Q: The target is a thiol-disulfide isomerase or thioredoxin from Actinomycetota, possibly one domain of it.

Target sequence: MRRCLLGALAGALLLTGCTSGAGAADVADGREFRFVQGTPSGEVIPPAERAAAPEFGGETLDGAPFDSAELDGGIAVLNFWGSWCAPCRVESPQFQEVYAEVRDRGVRFLGVNVKDTDQLARAFEDSSGIEFPSLYDPRGEVALAFRDYPANAIPSTVVLDAQGRVAAVYTGAVQQEDLRAVLDLLMAEEG

Starting minibinder: PEYDDFDPEDQYDGYEEFMKKYQDPELRKDYLPFFKDEDDFDEFAEEFEEDFEEFYEELLAEKNQ

Computed backbone of the complex, before any changes:
Amino acid sequence: MRRCLLGALAGALLLTGCTSGAGAADVADGREFRFVQGTPSGEVIPPAERAAAPEFGGETLDGAPFDSAELDGGIAVLNFWGSWCAPCRVESPQFQEVYAEVRDRGVRFLGVNVKDTDQLARAFEDSSGIEFPSLYDPRGEVALAFRDYPANAIPSTVVLDAQGRVAAVYTGAVQQEDLRAVLDLLMAEEG
Amino acid sequence: PEYDDFDPEDQYDGYEEFMKKYQDPELRKDYLPFFKDEDDFDEFAEEFEEDFEEFYEELLAEKNQ
């Protein structure tokens, strides 16, 4: 049963159904967090307003165990994607370029491969030259942990600051300039 | 009761939305900055359509197990 996805229809948008053509939900654990659908918001959440990311874990596409505690102490970019998702496939080279620029400055990139097969997901990563790992999340268990953010509408991107708090969220494909800008801001916060 | 099970219809809906945007002269412009030129985008879209057909068949097979 998919109540959140099914609830995106005009019924939740009575007189304003056309105006909220955004697939992004106002989500936060007890707090509303607004996004503009199809446009990366990219606005950095002020540090005093950031919430801790949920804990999660699983296995990478290579079969290695992963725990979100491995992200502690550094800025992290979480990208929810599927090989079947055309906008995800469009944005992935952008993410790889930024990753190559920032990986030796302590910034972690982690894909979260959702609703996919590991075979197709690995083939996409190989053909696209992606060098950062992805979690294999075929049933969406990690995406569910982020359901208070629009991480279940793919592509979506969650950027964590060095204290493990959600500092920015994007819905839709992200260009490297926008991602680079938020990472520069967060790295400056670290000094 | 949320997103615990796969639903191939959700993936197919996402595929149809992309193909609609790709075929619309105004909406496809949202994707053009990600590509070298329109020929590059057309090649991507053709490959994606073929890959999605294989993915969707595999997804249906897994759900029916």

What is the site like?

A: It spans target loop residues such as W84 and K115 and helical ones such as A86, R89 and V90. All structures and outcomes here are computed, not measured, with each effect judged by comparing predicted interfaces.

Q: The first trial makes the binder replacements Q11V and L27Q. What happens?

A: Predicted affinity rises, and this becomes the working design. The starting binder cannot be placed reliably, but now V11 in helix 1 rests on target W84, while Q27 in helix 2 makes no lasting contact. Valine plausibly suits the indole ring, though neither replacement is tested alone.

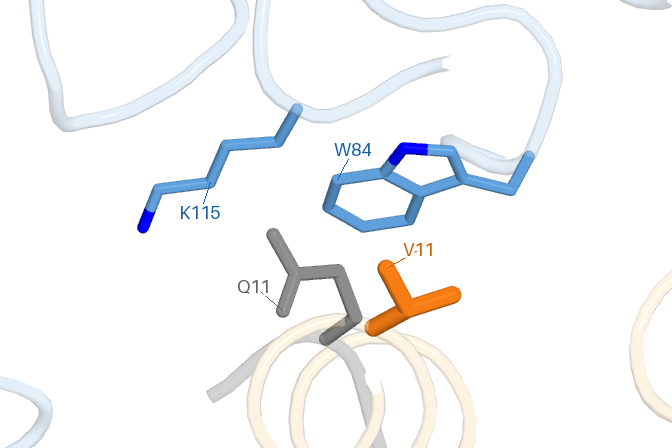
Q11V near target W84 and K115, with the old side chain gray, the new one orange and target residues blue. Throughout, dashed lines are the polar contacts of just the one model drawn; the discussion ignores those that don't recur across predictions.

Q: What about D7E with F48R?

A: A much weaker binder is expected, so both are dropped. Binder loop residue D7 has no regular partner, but F48 in helix 3 lies against target W84, A86 and R89. The variant has no dependable placement, perhaps because arginine brings a positive charge beside target R89.

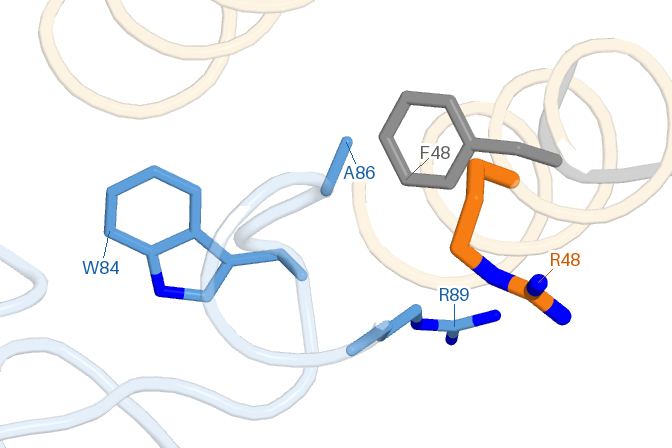
F48R overlaid on the earlier pose, with target W84, A86 and R89.

Q: And Y3F with D13E?

A: Predicted affinity holds about level, and the working design stays. Neither binder position, 3 in a loop or 13 in helix 1, consistently touches the target before or after.

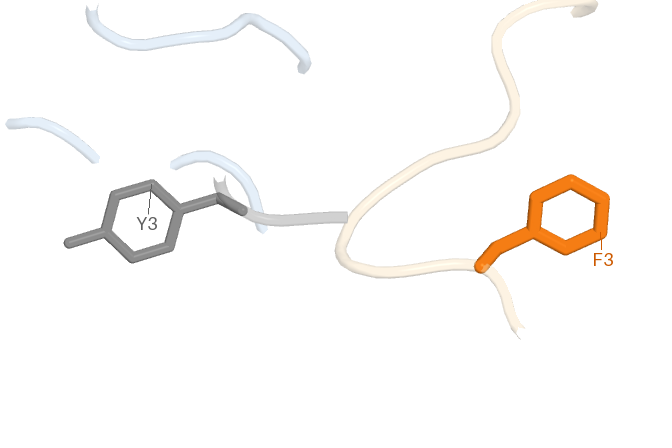
Y3F, with the old binder overlaid on the new pose and no target residue near enough to draw.

Q: What does D10E do?

A: Predicted affinity rises sharply, and E10 is kept. This helix 1 residue only grazes target K115 either way, so its own contacts don't explain the gain. The binder shifts: its Y3 and F6 reach target L120, F6 trades target K115 for W84, and its V11 leaves W84. The longer acid may favor this seating.

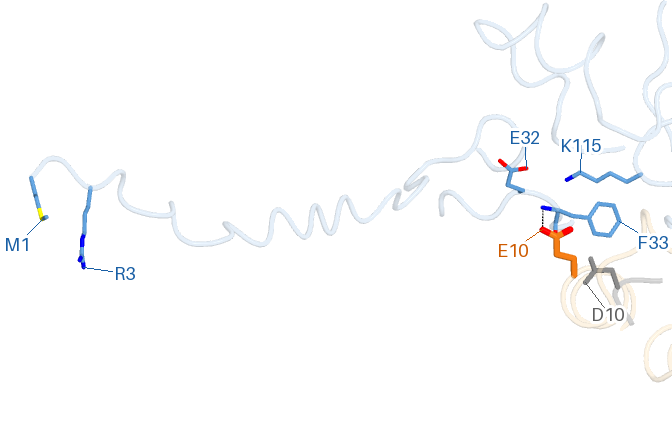
D10E with target K115, M1, R3, E32 and F33.

Q: How does F48L fare?

A: Predicted affinity falls steeply, so F48 stays. With leucine in place of the ring that meets target W84, A86 and R89, the binder cannot be positioned with confidence. As arginine also fares badly here, the patch may need a broad aromatic face.

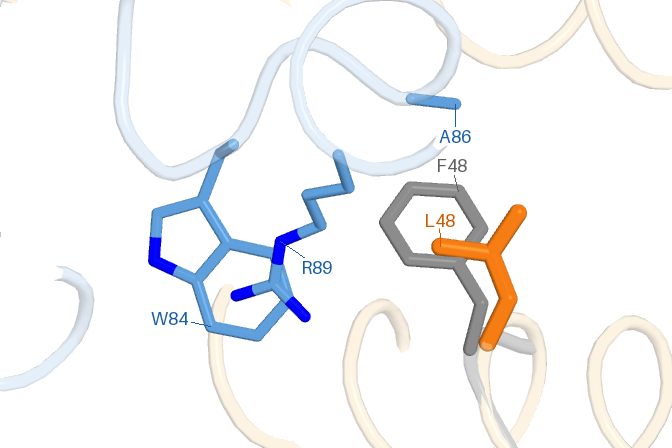
F48L overlaid on the earlier pose, beside target W84, A86 and R89.

Q: What comes of E2Q and G14N?

A: The pair is expected to make a stronger binder and joins the working design. Binder loop position 2 brushes target T117 before, and Q119 too afterward. In helix 1, where glycine has no stable contact, N14 meets target W84 and C85 and hydrogen-bonds to the I154 backbone. Binder V11 regains target W84 and binder D51 forms a salt bridge with target R89, while binder Y3 and F6 leave L120 and F48 leaves W84. The new amide at 14 seems the likelier contributor, but is not isolated.

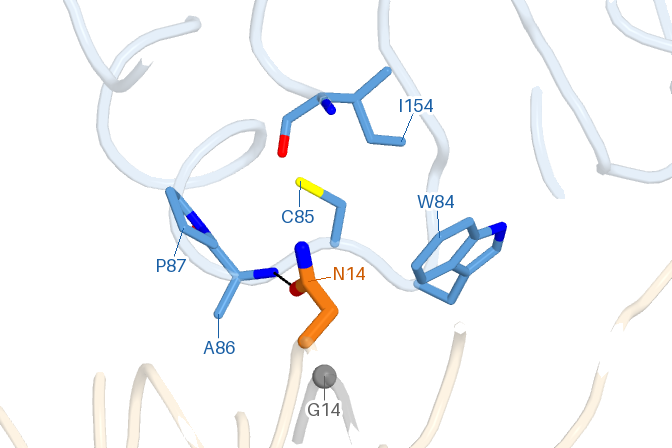
G14N among target W84, C85, A86, P87 and I154.

Q: And F6L together with N14D?

A: Predicted affinity drops a long way, and neither is kept. Beforehand, binder loop residue F6 touches target W84, K115, D116 and T117; afterward, no trustworthy arrangement emerges. Aspartate cannot donate a side-chain hydrogen bond to the target backbone as asparagine can, though either replacement could be responsible.

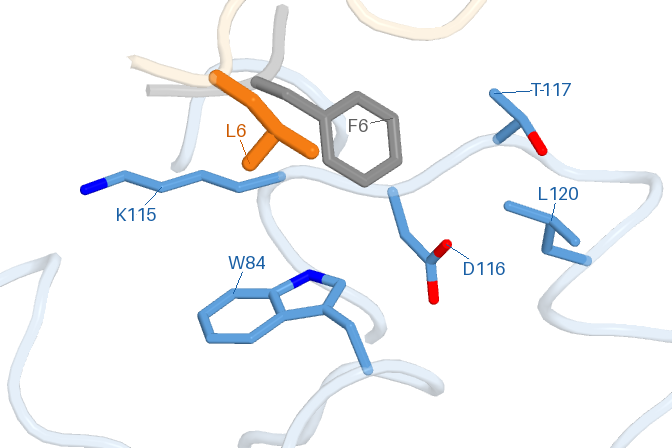
F6L overlaid on the earlier pose, with target W84, K115, D116, T117 and L120.

Q: What about F6I alone?

A: A stronger binder is predicted, and I6 is carried forward. It retains target W84 and D116 while giving up K115 and T117. Binder Y3 now settles on target T117 and L120, and the binder's F34 backbone hydrogen-bonds to target Q94. A compact branched side chain may let other residues seat better.

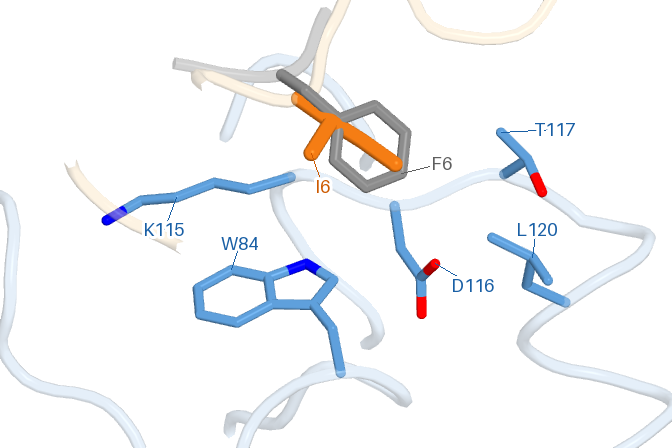
F6I beside target W84, K115, D116, T117 and L120.

Q: The next trial pairs D5Q with D51A. What follows?

A: Predicted affinity falls heavily, leaving the working design unchanged. Binder loop residue D5 rests on target P138, and D51 in helix 3 pairs with target R89. The variant's placement is uncertain. Losing that salt bridge is a plausible cause, but the two effects aren't separated.

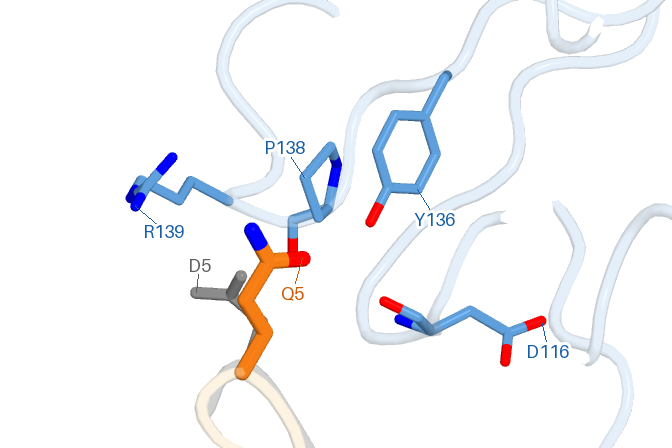
D5Q overlaid on the earlier pose, near target D116, Y136, P138 and R139.

Q: How about F18I?

A: It is expected to be a far weaker binder and is discarded. F18 in helix 1 covers target A86, and with isoleucine no clear binding arrangement remains. The shorter side chain may fail to fill the space over that small alanine.

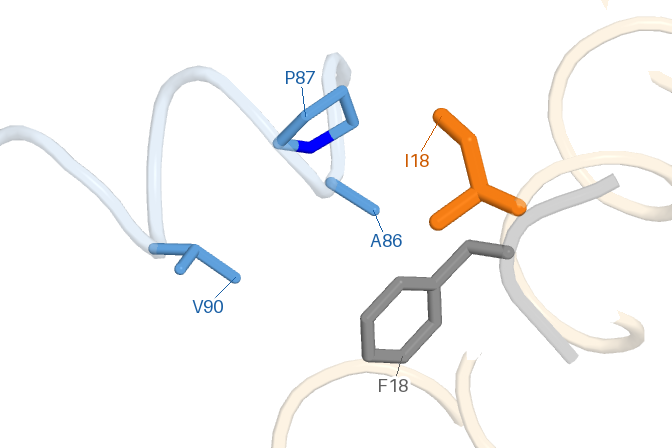
F18I overlaid on the earlier pose, with target A86, P87 and V90.

Q: And F34Y with F44V?

A: Predicted affinity plunges, so both phenylalanines stay. Binder F34 in helix 2 nestles among target V90, E91, Q94, A173, V174 and Q175, while F44 in helix 3 meets target R89 and V90. The variant finds no convincing fit. An added hydroxyl could crowd the first spot, or valine could underfill the second.

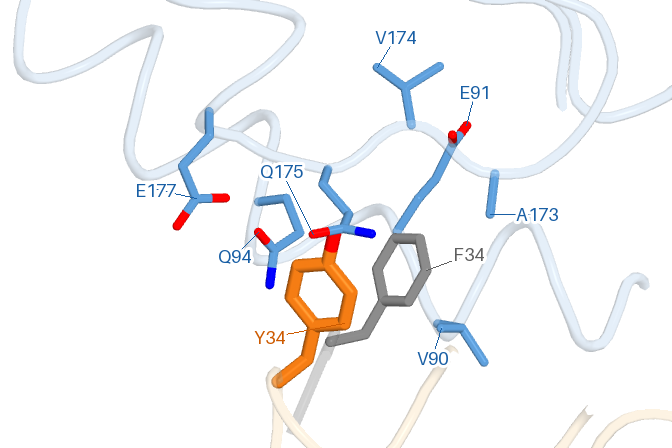
F34Y overlaid on the earlier pose, amid target residues including V90, Q94 and V174.

Q: What does V11T give?

A: A weaker binder is expected, so V11 remains. Both side chains touch target W84, but binder E10 loses the contact it has by now with that ring. Threonine is similar in shape, suggesting that its hydroxyl suits this surface less than a methyl does.

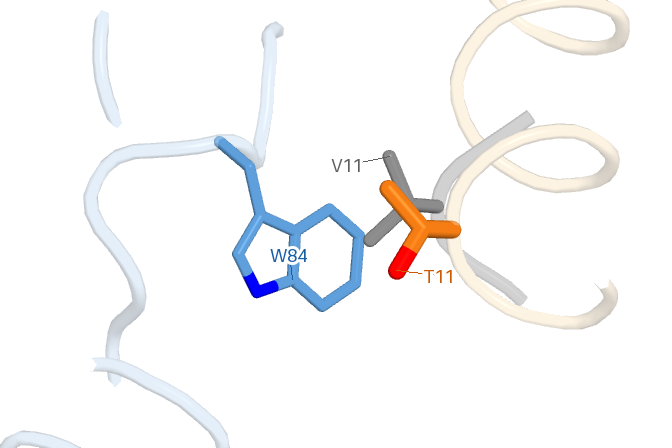
V11T next to target W84.

Q: What about F18L plus P33M?

A: Predicted affinity falls greatly, and the pair is set aside. Binder F18 touches target A86, and P33 in helix 2 touches target Q175; the variant cannot be reliably located. This echoes F18I, although losing proline's rigidity may also matter.

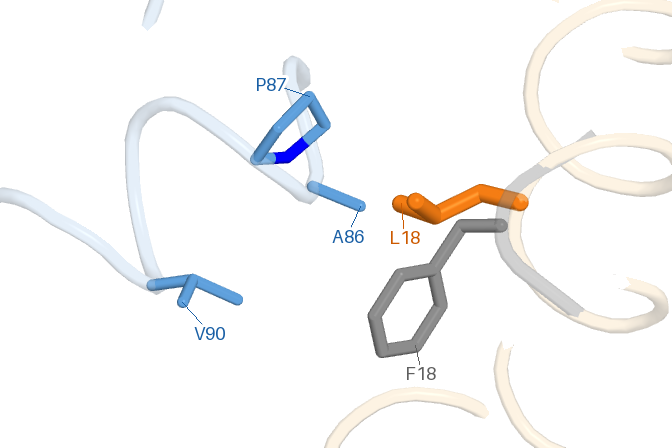
F18L overlaid on the earlier pose, near target A86, P87 and V90.

Q: And D5N with Q23K?

A: Predicted affinity is essentially unchanged, and neither is adopted. Binder N5 rests on target P138 just as D5 does, and position 23 in helix 1 has no steady partner either way. Charge at position 5 looks dispensable, which tentatively points to D51A in the earlier loss.

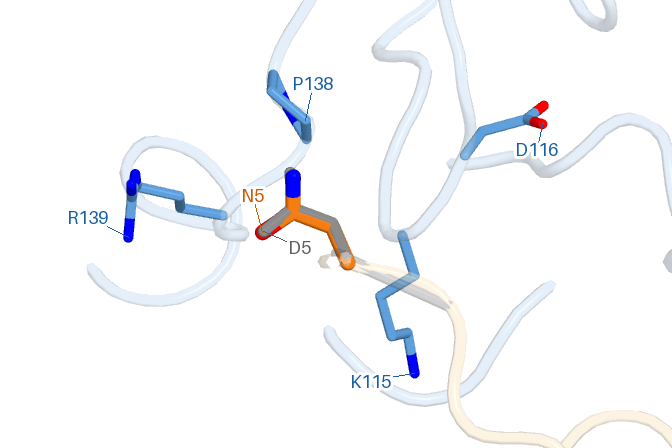
D5N, with the old binder overlaid on the new pose, near target K115, D116, P138 and R139.

Q: How do E10D and F18W fare?

A: The variant is expected to bind much more weakly and is not kept. Binder D10 preserves the salt bridge to target K115 but loses E10's packing against W84 and K115. Binder W18 reaches target P87 as well as A86. Binder N14 switches its hydrogen bond from target A86 to I154, binder Y31 moves from target V90 to P87, and binder F34 loses its bond to target Q94. Undoing D10E probably costs something, and the larger ring may also displace the binder.

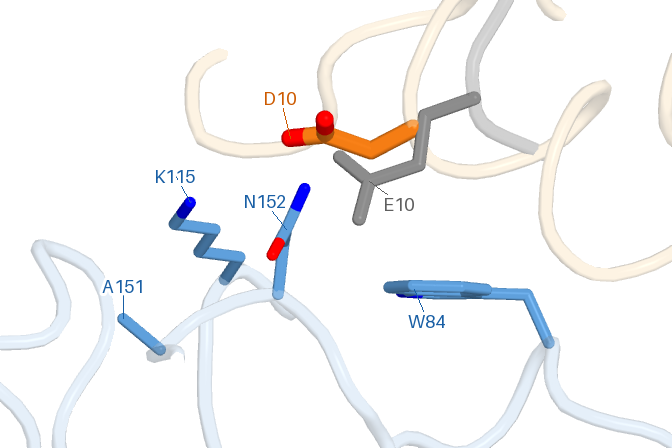
E10D with target W84, K115, A151 and N152.

Q: Which design is best overall?

A: The one carrying E2Q, F6I, D10E, Q11V, G14N and L27Q. Its interface is modelled with confidence, and its predicted affinity is far above the start's.

Final sequence: PQYDDIDPEEVYDNYEEFMKKYQDPEQRKDYLPFFKDEDDFDEFAEEFEEDFEEFYEELLAEKNQ

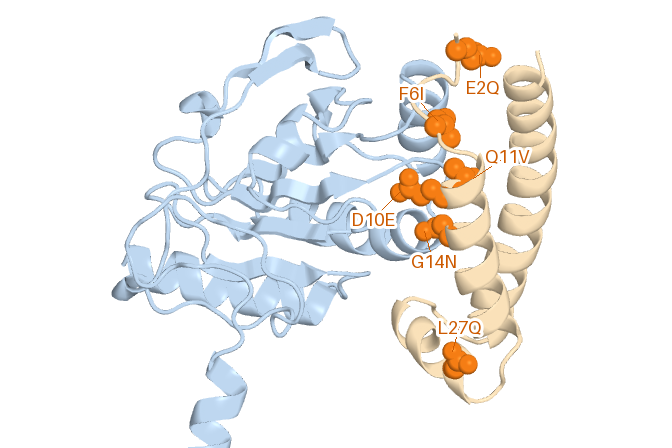
The final complex, with the target pale blue, the binder pale orange and side chains that differ from the start as orange spheres.

Q: So what does this target want from a binder?

A: The predictions favor surrounding target W84 with branched nonpolar side chains at binder positions 6 and 11, plus a glutamate at 10 that also pairs with target K115. Binder N14 and F55 touch the same ring, and N14 hydrogen-bonds to the target backbone.

Along target A86, R89 and V90, they favor phenylalanines at binder positions 18 and 48. Binder F34, F44 and the acidic D51 also look worth keeping, though their evidence, like N14's, comes from paired replacements. The predictions disfavor trading those rings for smaller or charged side chains, shortening E10, or making position 11 polar.